The binder covers a largely helical surface of its target, a DUF6378 domain-containing protein from Escherichia coli. Nonpolar side chains make up much of this patch, with lysines, arginines and a loop alongside them. The binder, an 85-residue minibinder, meets it with its second and third helices and the loop between them.

Target sequence: MNKAAELLRLAAETIEARGEQNGYDRKEEKSAPKIATIFNAKMNANLTPLDVWDLMICLKEARLGAILANGTDPLDTLIDLIAYNALKAEQILAYREEELNEDGGN

Starting binder: MTELEIEYLELLEQLEEYEEEVDEYLAEAEKKWPPGDPRLEKVKFWVGFFFGIAQHLKENFGEGSMVNLNDLEDFVGEILMLVNQ

The predicted pose of the binder on its target:
């Protein structure tokens, strides 16, 4: 069994489970923009949704270091890292699509 | 109380515990380092981000969320590590 492909599949399942399939009539998950808005208001800052994903990735990498030092099971942290990187990548691609669709510029 | 109301109160109770820990860690950092010290500013930044996530979870209870309570527990641990540098 290909462990890397299985991890990618589990990360996809995590995104789907946490996304729009769980509970109320919610059409789109907006954690990163909402967190950025709250942080920026509180701290008079300018975080973007990409910065939120980067911070989550940094957090999980630090957590992984502690988990490995302790010998605790790293699987959930590894899956989260893959998922947050995919969410970051999705946001990057969305911004690029907006730029390419910008009509003509001046 | 309904099952949903019980879950929300459990969320609030757990968040209060984490928020109290984070407030204690920030206070300790403020005793250790003067205003403007990069170490203190880094702690303040992560504390601000922690509270941003906590508020998001309260406001969006019952909705799907990519960031959750387990992530907040990880933040509490990392803030403690930063304060103990």
């Amino acid at each position: 069994m290909n462990k890397a492909a299985e991890l990618l599949r589990l990360a996809a399942e995590t995104i789907e489970a946490r996304g729009e399939q769980n509970g109320y009539d919610r059409k789109e998950e907006k954690s990163a923009p909402k967190i950025a808005t709250i942080f920026n208001a509180k701290m008079n800052a300018n975080l973007t949704p990409l910065d939120v994903w980067d911070l989550m990735i940094c957090l999980k990498e630090a957590r992984l270091g502690a988990i490995l030092a302790n010998g605790t099971d790293p699987l959930d942290t590894l899956i989260d890292l893959i998922a947050y990187n995919a969410l970051k990548a999705e946001q990057i691609l969305a911004y690029r699509e907006e730029e390419l669709n910008e009509d003509g510029g001046n | 109380m309904t099952e949903l109301e019980i879950e929300y109160l459990e969320l609030l109770e757990q968040l209060e515990e984490y928020e109290e820990e984070v407030d204690e860690y920030l206070a300790e950092a403020e005793k250790k380092w003067p205003p403007g010290d990069p170490r203190l500013e880094k702690v303040k930044f992560w504390v601000g981000f922690f509270f941003g996530i906590a508020q998001h979870l309260k406001e969006n209870f019952g909705e799907g969320s990519m960031v959750n309570l387990n992530d907040l527990e990880d933040f509490v641990g990392e803030i403690l590590m930063l304060v103990n540098q």

All structures and binding outcomes here come from computation, and none has been measured. Each round edits the parent, the best binder so far, and its edits carry forward only if the variant ranks higher.

What does a single methyl group do in helix 2, with G52→A? The modelled interface improves, and the variant becomes the parent. Glycine only grazes target I38, whereas alanine rests against both I38 and F39. The methyl probably fills a small nonpolar gap, and alanine's preference for helices may also help. Binder E78 loses its contact with target A62 along the way.

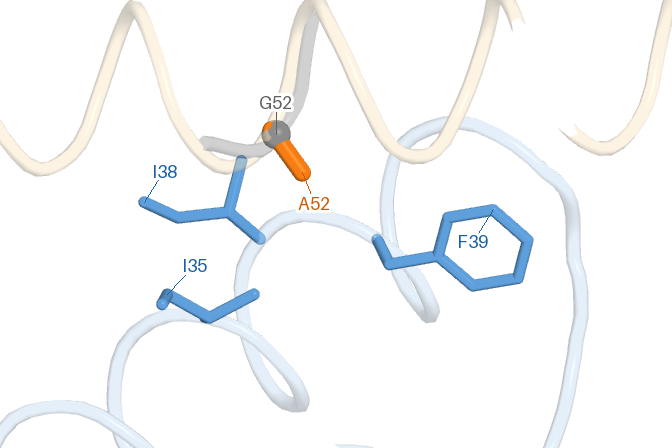
G52→A beside target I35, I38 and F39, with the old side chain gray, the new one orange and target residues blue. Only one of the repeated predictions is pictured each time, with dashes for its possible hydrogen bonds; the description keeps to bonds found in a majority of the models.

What if a ring moves along helix 3, through F75→G + E78→F? The modelled interaction gets stronger, and both edits join A52 in the parent. Position 75 gives up its packing against target M56 and now only brushes L59. The glutamate at 78 touched target L59, while the new ring covers C58, L59 and A62. Elsewhere, binder I53 reaches target M56, and binder H56 and S65 gain hydrogen bonds to target S31. A ring plausibly suits this nonpolar spot better than a charge, but neither edit can take the credit alone.

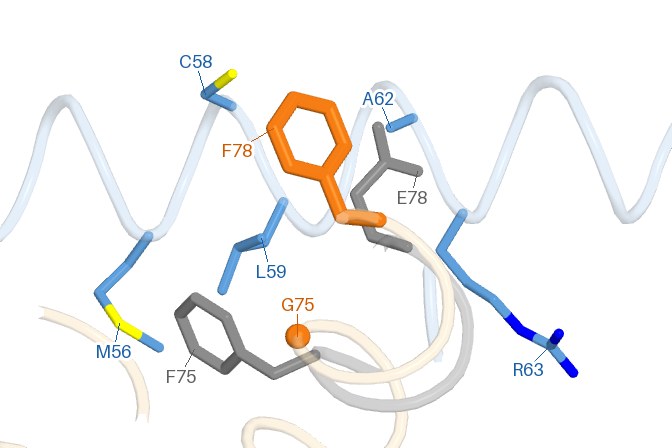
F75→G + E78→F with target M56, C58, L59, A62 and R63.

Does putting bulk back with G75→M make a difference? The modelled interface holds level, so the parent keeps glycine. Methionine restores packing on target L59, but other contacts slip, including that of binder I53 with target M56. The gains and losses may cancel.

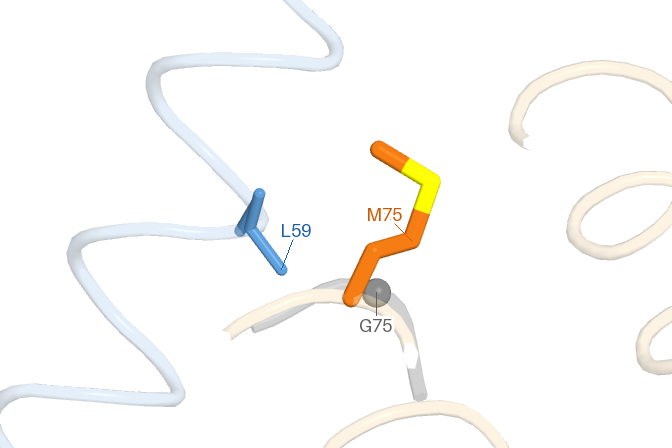
G75→M next to target L59.

How does N60→E + N68→S fare? It leaves the modelled interaction about as strong as the parent's. On helix 2, position 60 trades a hydrogen bond to target K34 for a salt bridge, while binder E63 loses its own bridge to that lysine, so the pairing may simply have changed hands. In the loop, either residue at 68 only skims target R18.

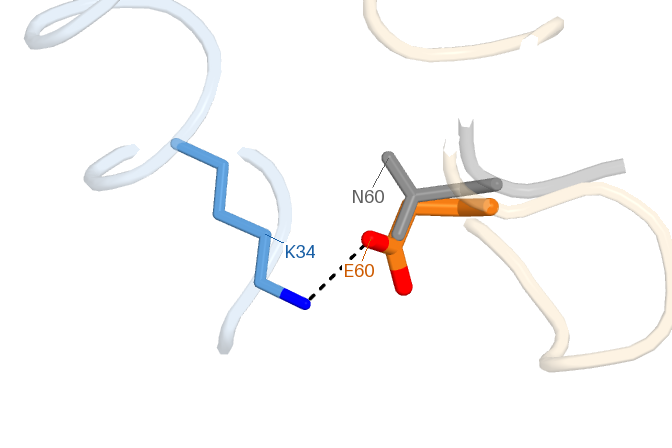
N60→E with target K34.

What comes of G48→M + H56→V, both in helix 2? There is no clear change in the modelled interface. Methionine lies against target F39, K42 and M43, where glycine hardly reached the surface. Valine keeps histidine's packing on target S31, K34 and I35 but loses the hydrogen bond to S31. Covering more surface does not earn this pair a place in the parent.

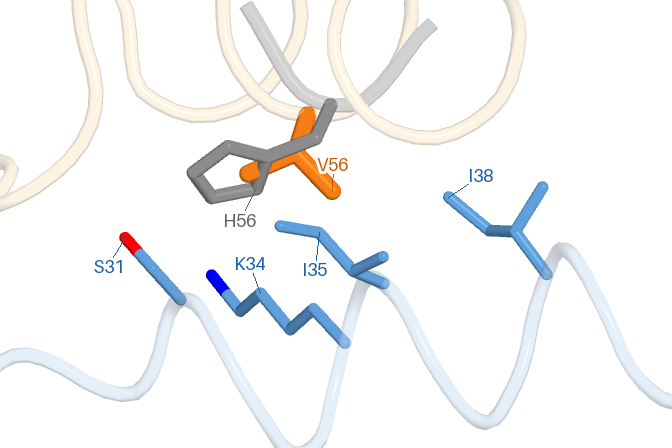
H56→V among target S31, K34, I35 and I38.

Does a longer polar side chain in the loop, S65→Q, matter? The modelled interaction stays much the same. Serine makes a backbone hydrogen bond with target R18 and also bonds to S31, whereas glutamine scarcely meets either. The contacts do not explain why the loss is tolerated.

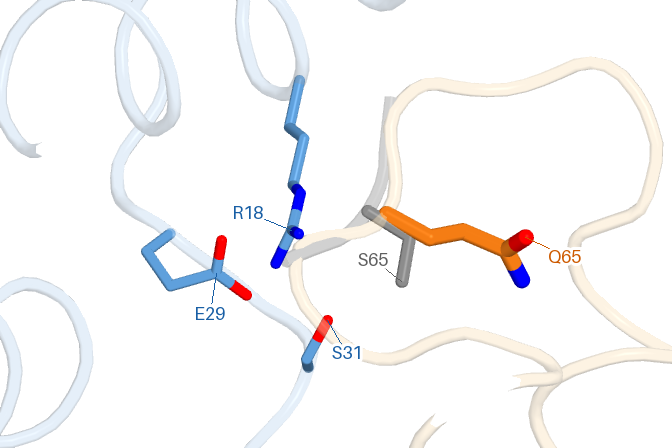
S65→Q near target R18, E29 and S31.

What happens when F45→L + I53→M exchanges nonpolar side chains on helix 2? The modelled interface neither improves nor deteriorates. Leucine retains the ring's contact with target F39 but not with target L55, and methionine touches target I35 and M56 as isoleucine did. Keeping both positions hydrophobic may be enough.

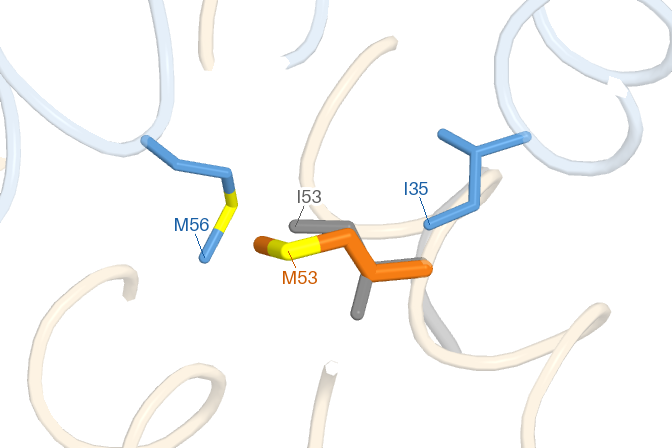
I53→M against target I35 and M56.

And if S65→A removes the serine's hydroxyl? The strength of the modelled interaction hardly moves. The hydrogen bond to target S31 goes, while the backbone bond with target R18 stays. Together with the glutamine round, this suggests that the hydroxyl is dispensable.

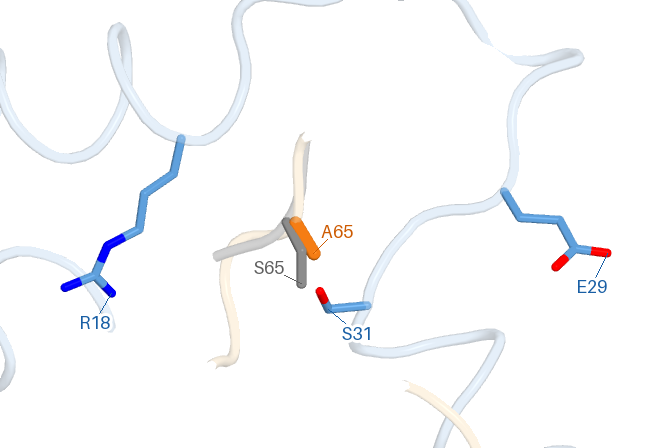
S65→A near target R18, E29 and S31.

What does helix 2 make of A52→L + Q55→D? The modelled interface deteriorates sharply, and the parent stands. Leucine touches target I38 and F39, as alanine did. Aspartate exchanges glutamine's packing on target I38 for a salt bridge with K42. Binder F49, I53 and N60 lose their packing on target I35, M56 and K34, respectively. Leucine may be too large and wedge the helix away, or aspartate, a poor helix former, may sit badly by a nonpolar patch. This round cannot separate the two.

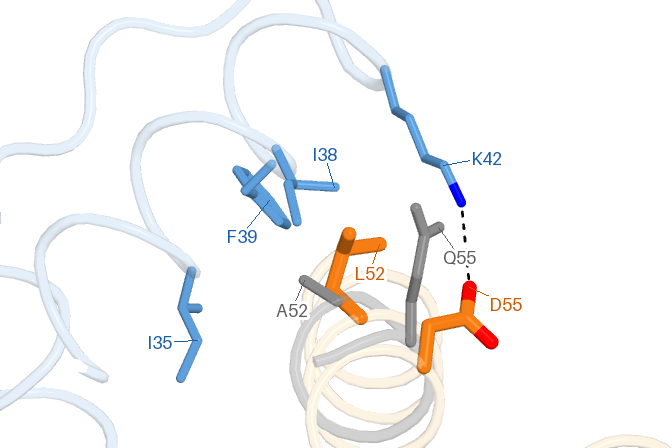
A52→L + Q55→D with target I35, I38, F39 and K42.

Where does I53→L + V67→G lead? To a modelled interaction on a par with the parent's. Leucine preserves the contacts with target I35 and M56. In the loop, valine nestles against target S31, I35, W53 and M56, while glycine only grazes M56 and Y84. A new backbone hydrogen bond between binder E63 and target N22 might offset some of that loss.

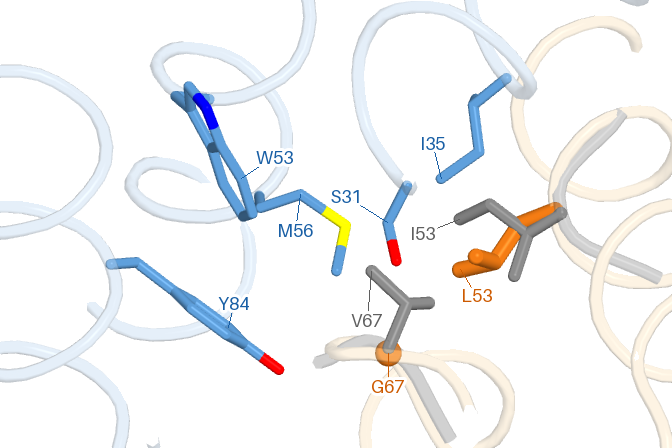
I53→L + V67→G with target S31, I35, W53, M56 and Y84.

Does a methyl on helix 3, G75→A, shift anything? The modelled interface is essentially unchanged. Alanine settles against target L59, which glycine hardly reaches, while binder S65 loses its backbone bond with target R18. As with methionine, closer contact here brings no predicted advantage.

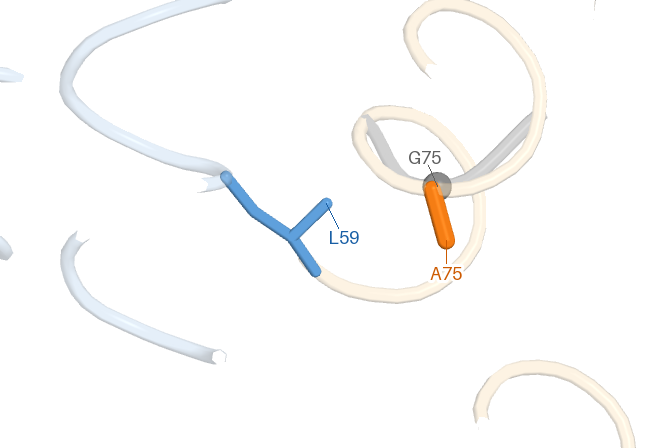
G75→A next to target L59.

What about Q55→L on its own? The modelled interaction is no stronger or weaker to speak of. Leucine leans on target I38 just as glutamine does, so the amide appears unnecessary for that contact.

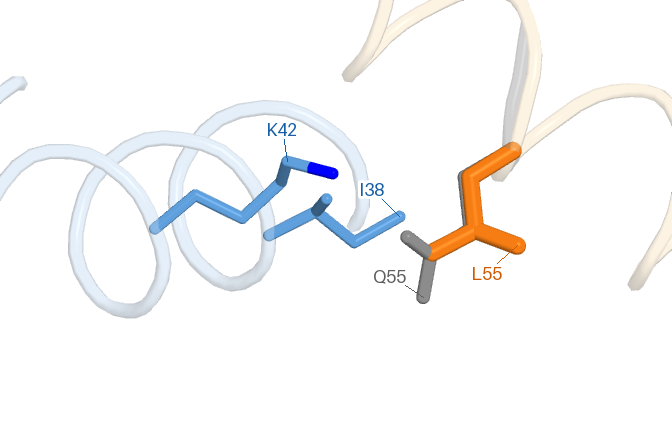
Q55→L beside target I38 and K42.

Does removing a charge from helix 2 with K44→I register? The modelled interface remains about level. Both side chains only brush target M43, probably leaving little for a hydrophobic group to gain. Farther away, binder F78 loses touch with target C58.

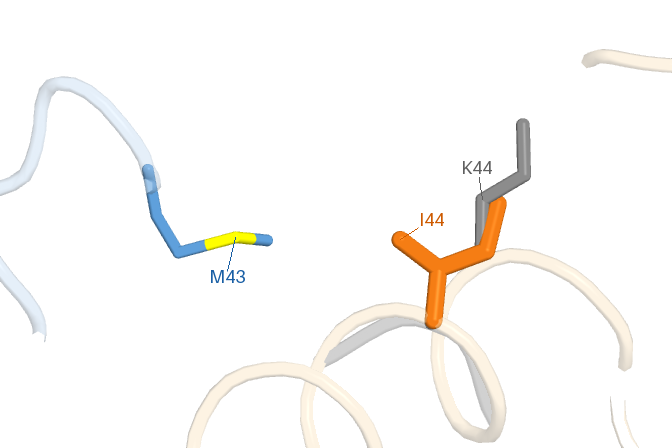
K44→I near target M43.

How does H56→V behave without an accompanying edit? The modelled interaction holds steady. Valine still meets target K34 and I35, but gives up both the packing and the hydrogen bond with S31. Both valine variants therefore suggest that histidine's bond is not essential.

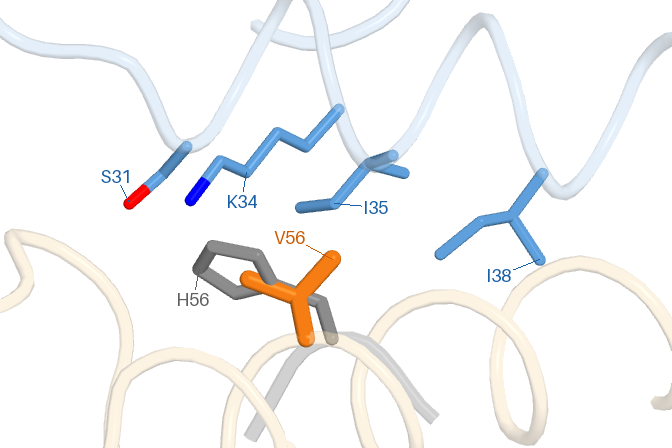
H56→V alone, with target S31, K34, I35 and I38.

What does an aromatic ring bring through K44→Y? No appreciable change in the modelled interface. Tyrosine, like lysine and isoleucine, makes only glancing contact with target M43, which suggests a peripheral position. Binder M66 loses its contact with target W53 at no evident cost.

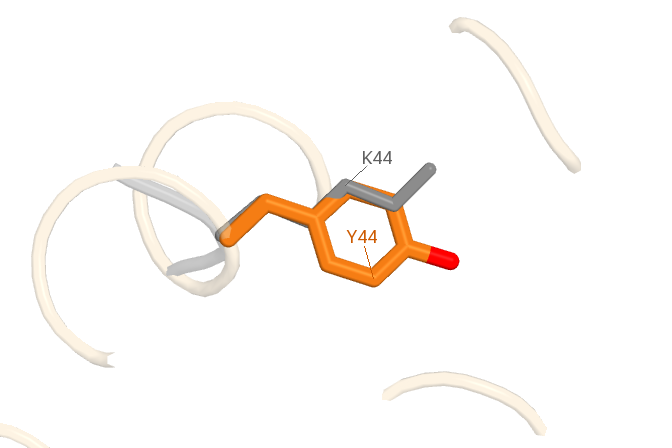
K44→Y on the binder, with no target residue close enough to draw.

What follows from shortening a loop side chain with M66→V? The modelled interaction stays comparable, and the parent keeps methionine. Valine no longer reaches target I15 or W53, and the backbone bond to S31 goes. It still lies against target R18, E29, Y84 and L87 and keeps backbone bonds to R18, E29 and Y84, which may suffice to anchor the loop.

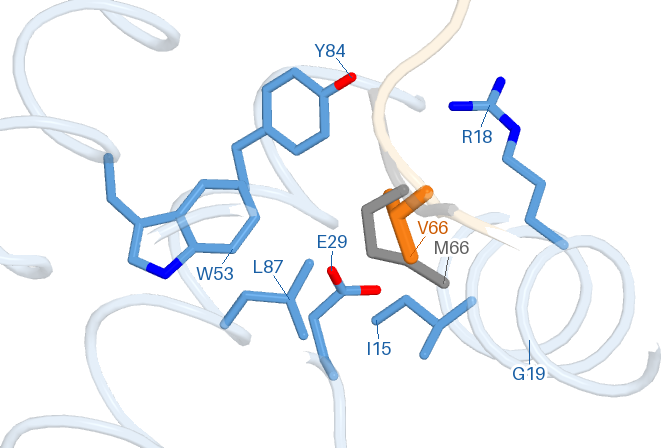
M66→V amid target I15, R18, G19, E29, W53, Y84 and L87.

The best design of the series carries G52→A + F75→G + E78→F. Its modelled interaction is far stronger than the starting binder's, and its interface is predicted with confidence.

Its sequence: MTELEIEYLELLEQLEEYEEEVDEYLAEAEKKWPPGDPRLEKVKFWVGFFFAIAQHLKENFGEGSMVNLNDLEDGVGFILMLVNQ

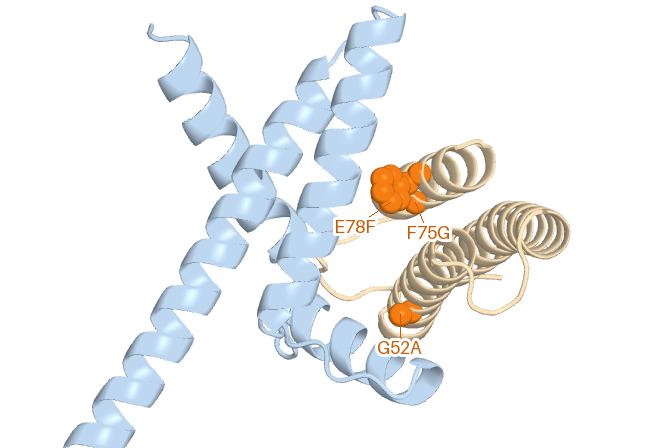
The whole final complex, with the target pale blue, the binder pale orange and side chains that differ from the start as orange spheres.

The predictions favor a binder that covers the target's nonpolar helical face with side chains of fitting size. On helix 2, binder F45, W46, F49 and I53 supply hydrophobic packing, and a small alanine at 52 suits target I38 and F39. On helix 3, they favor phenylalanine at 78 over target C58, L59 and A62, paired with glycine at 75, where alanine or methionine does about as well.

Around this core, binder M66 and V67 seat the loop, helped by backbone hydrogen bonds, though each can be smaller in the variants tried. Acidic binder residues meet the target's positive charges: E63 pairs with target K27 and K34, D71 with target K60, and D74 with target K60 and R63, although no round edits them. Extra bulk at binder position 44 brings no predicted gain. The combination to avoid is leucine at 52 with aspartate at 55, which makes the modelled interaction much weaker despite its new salt bridge.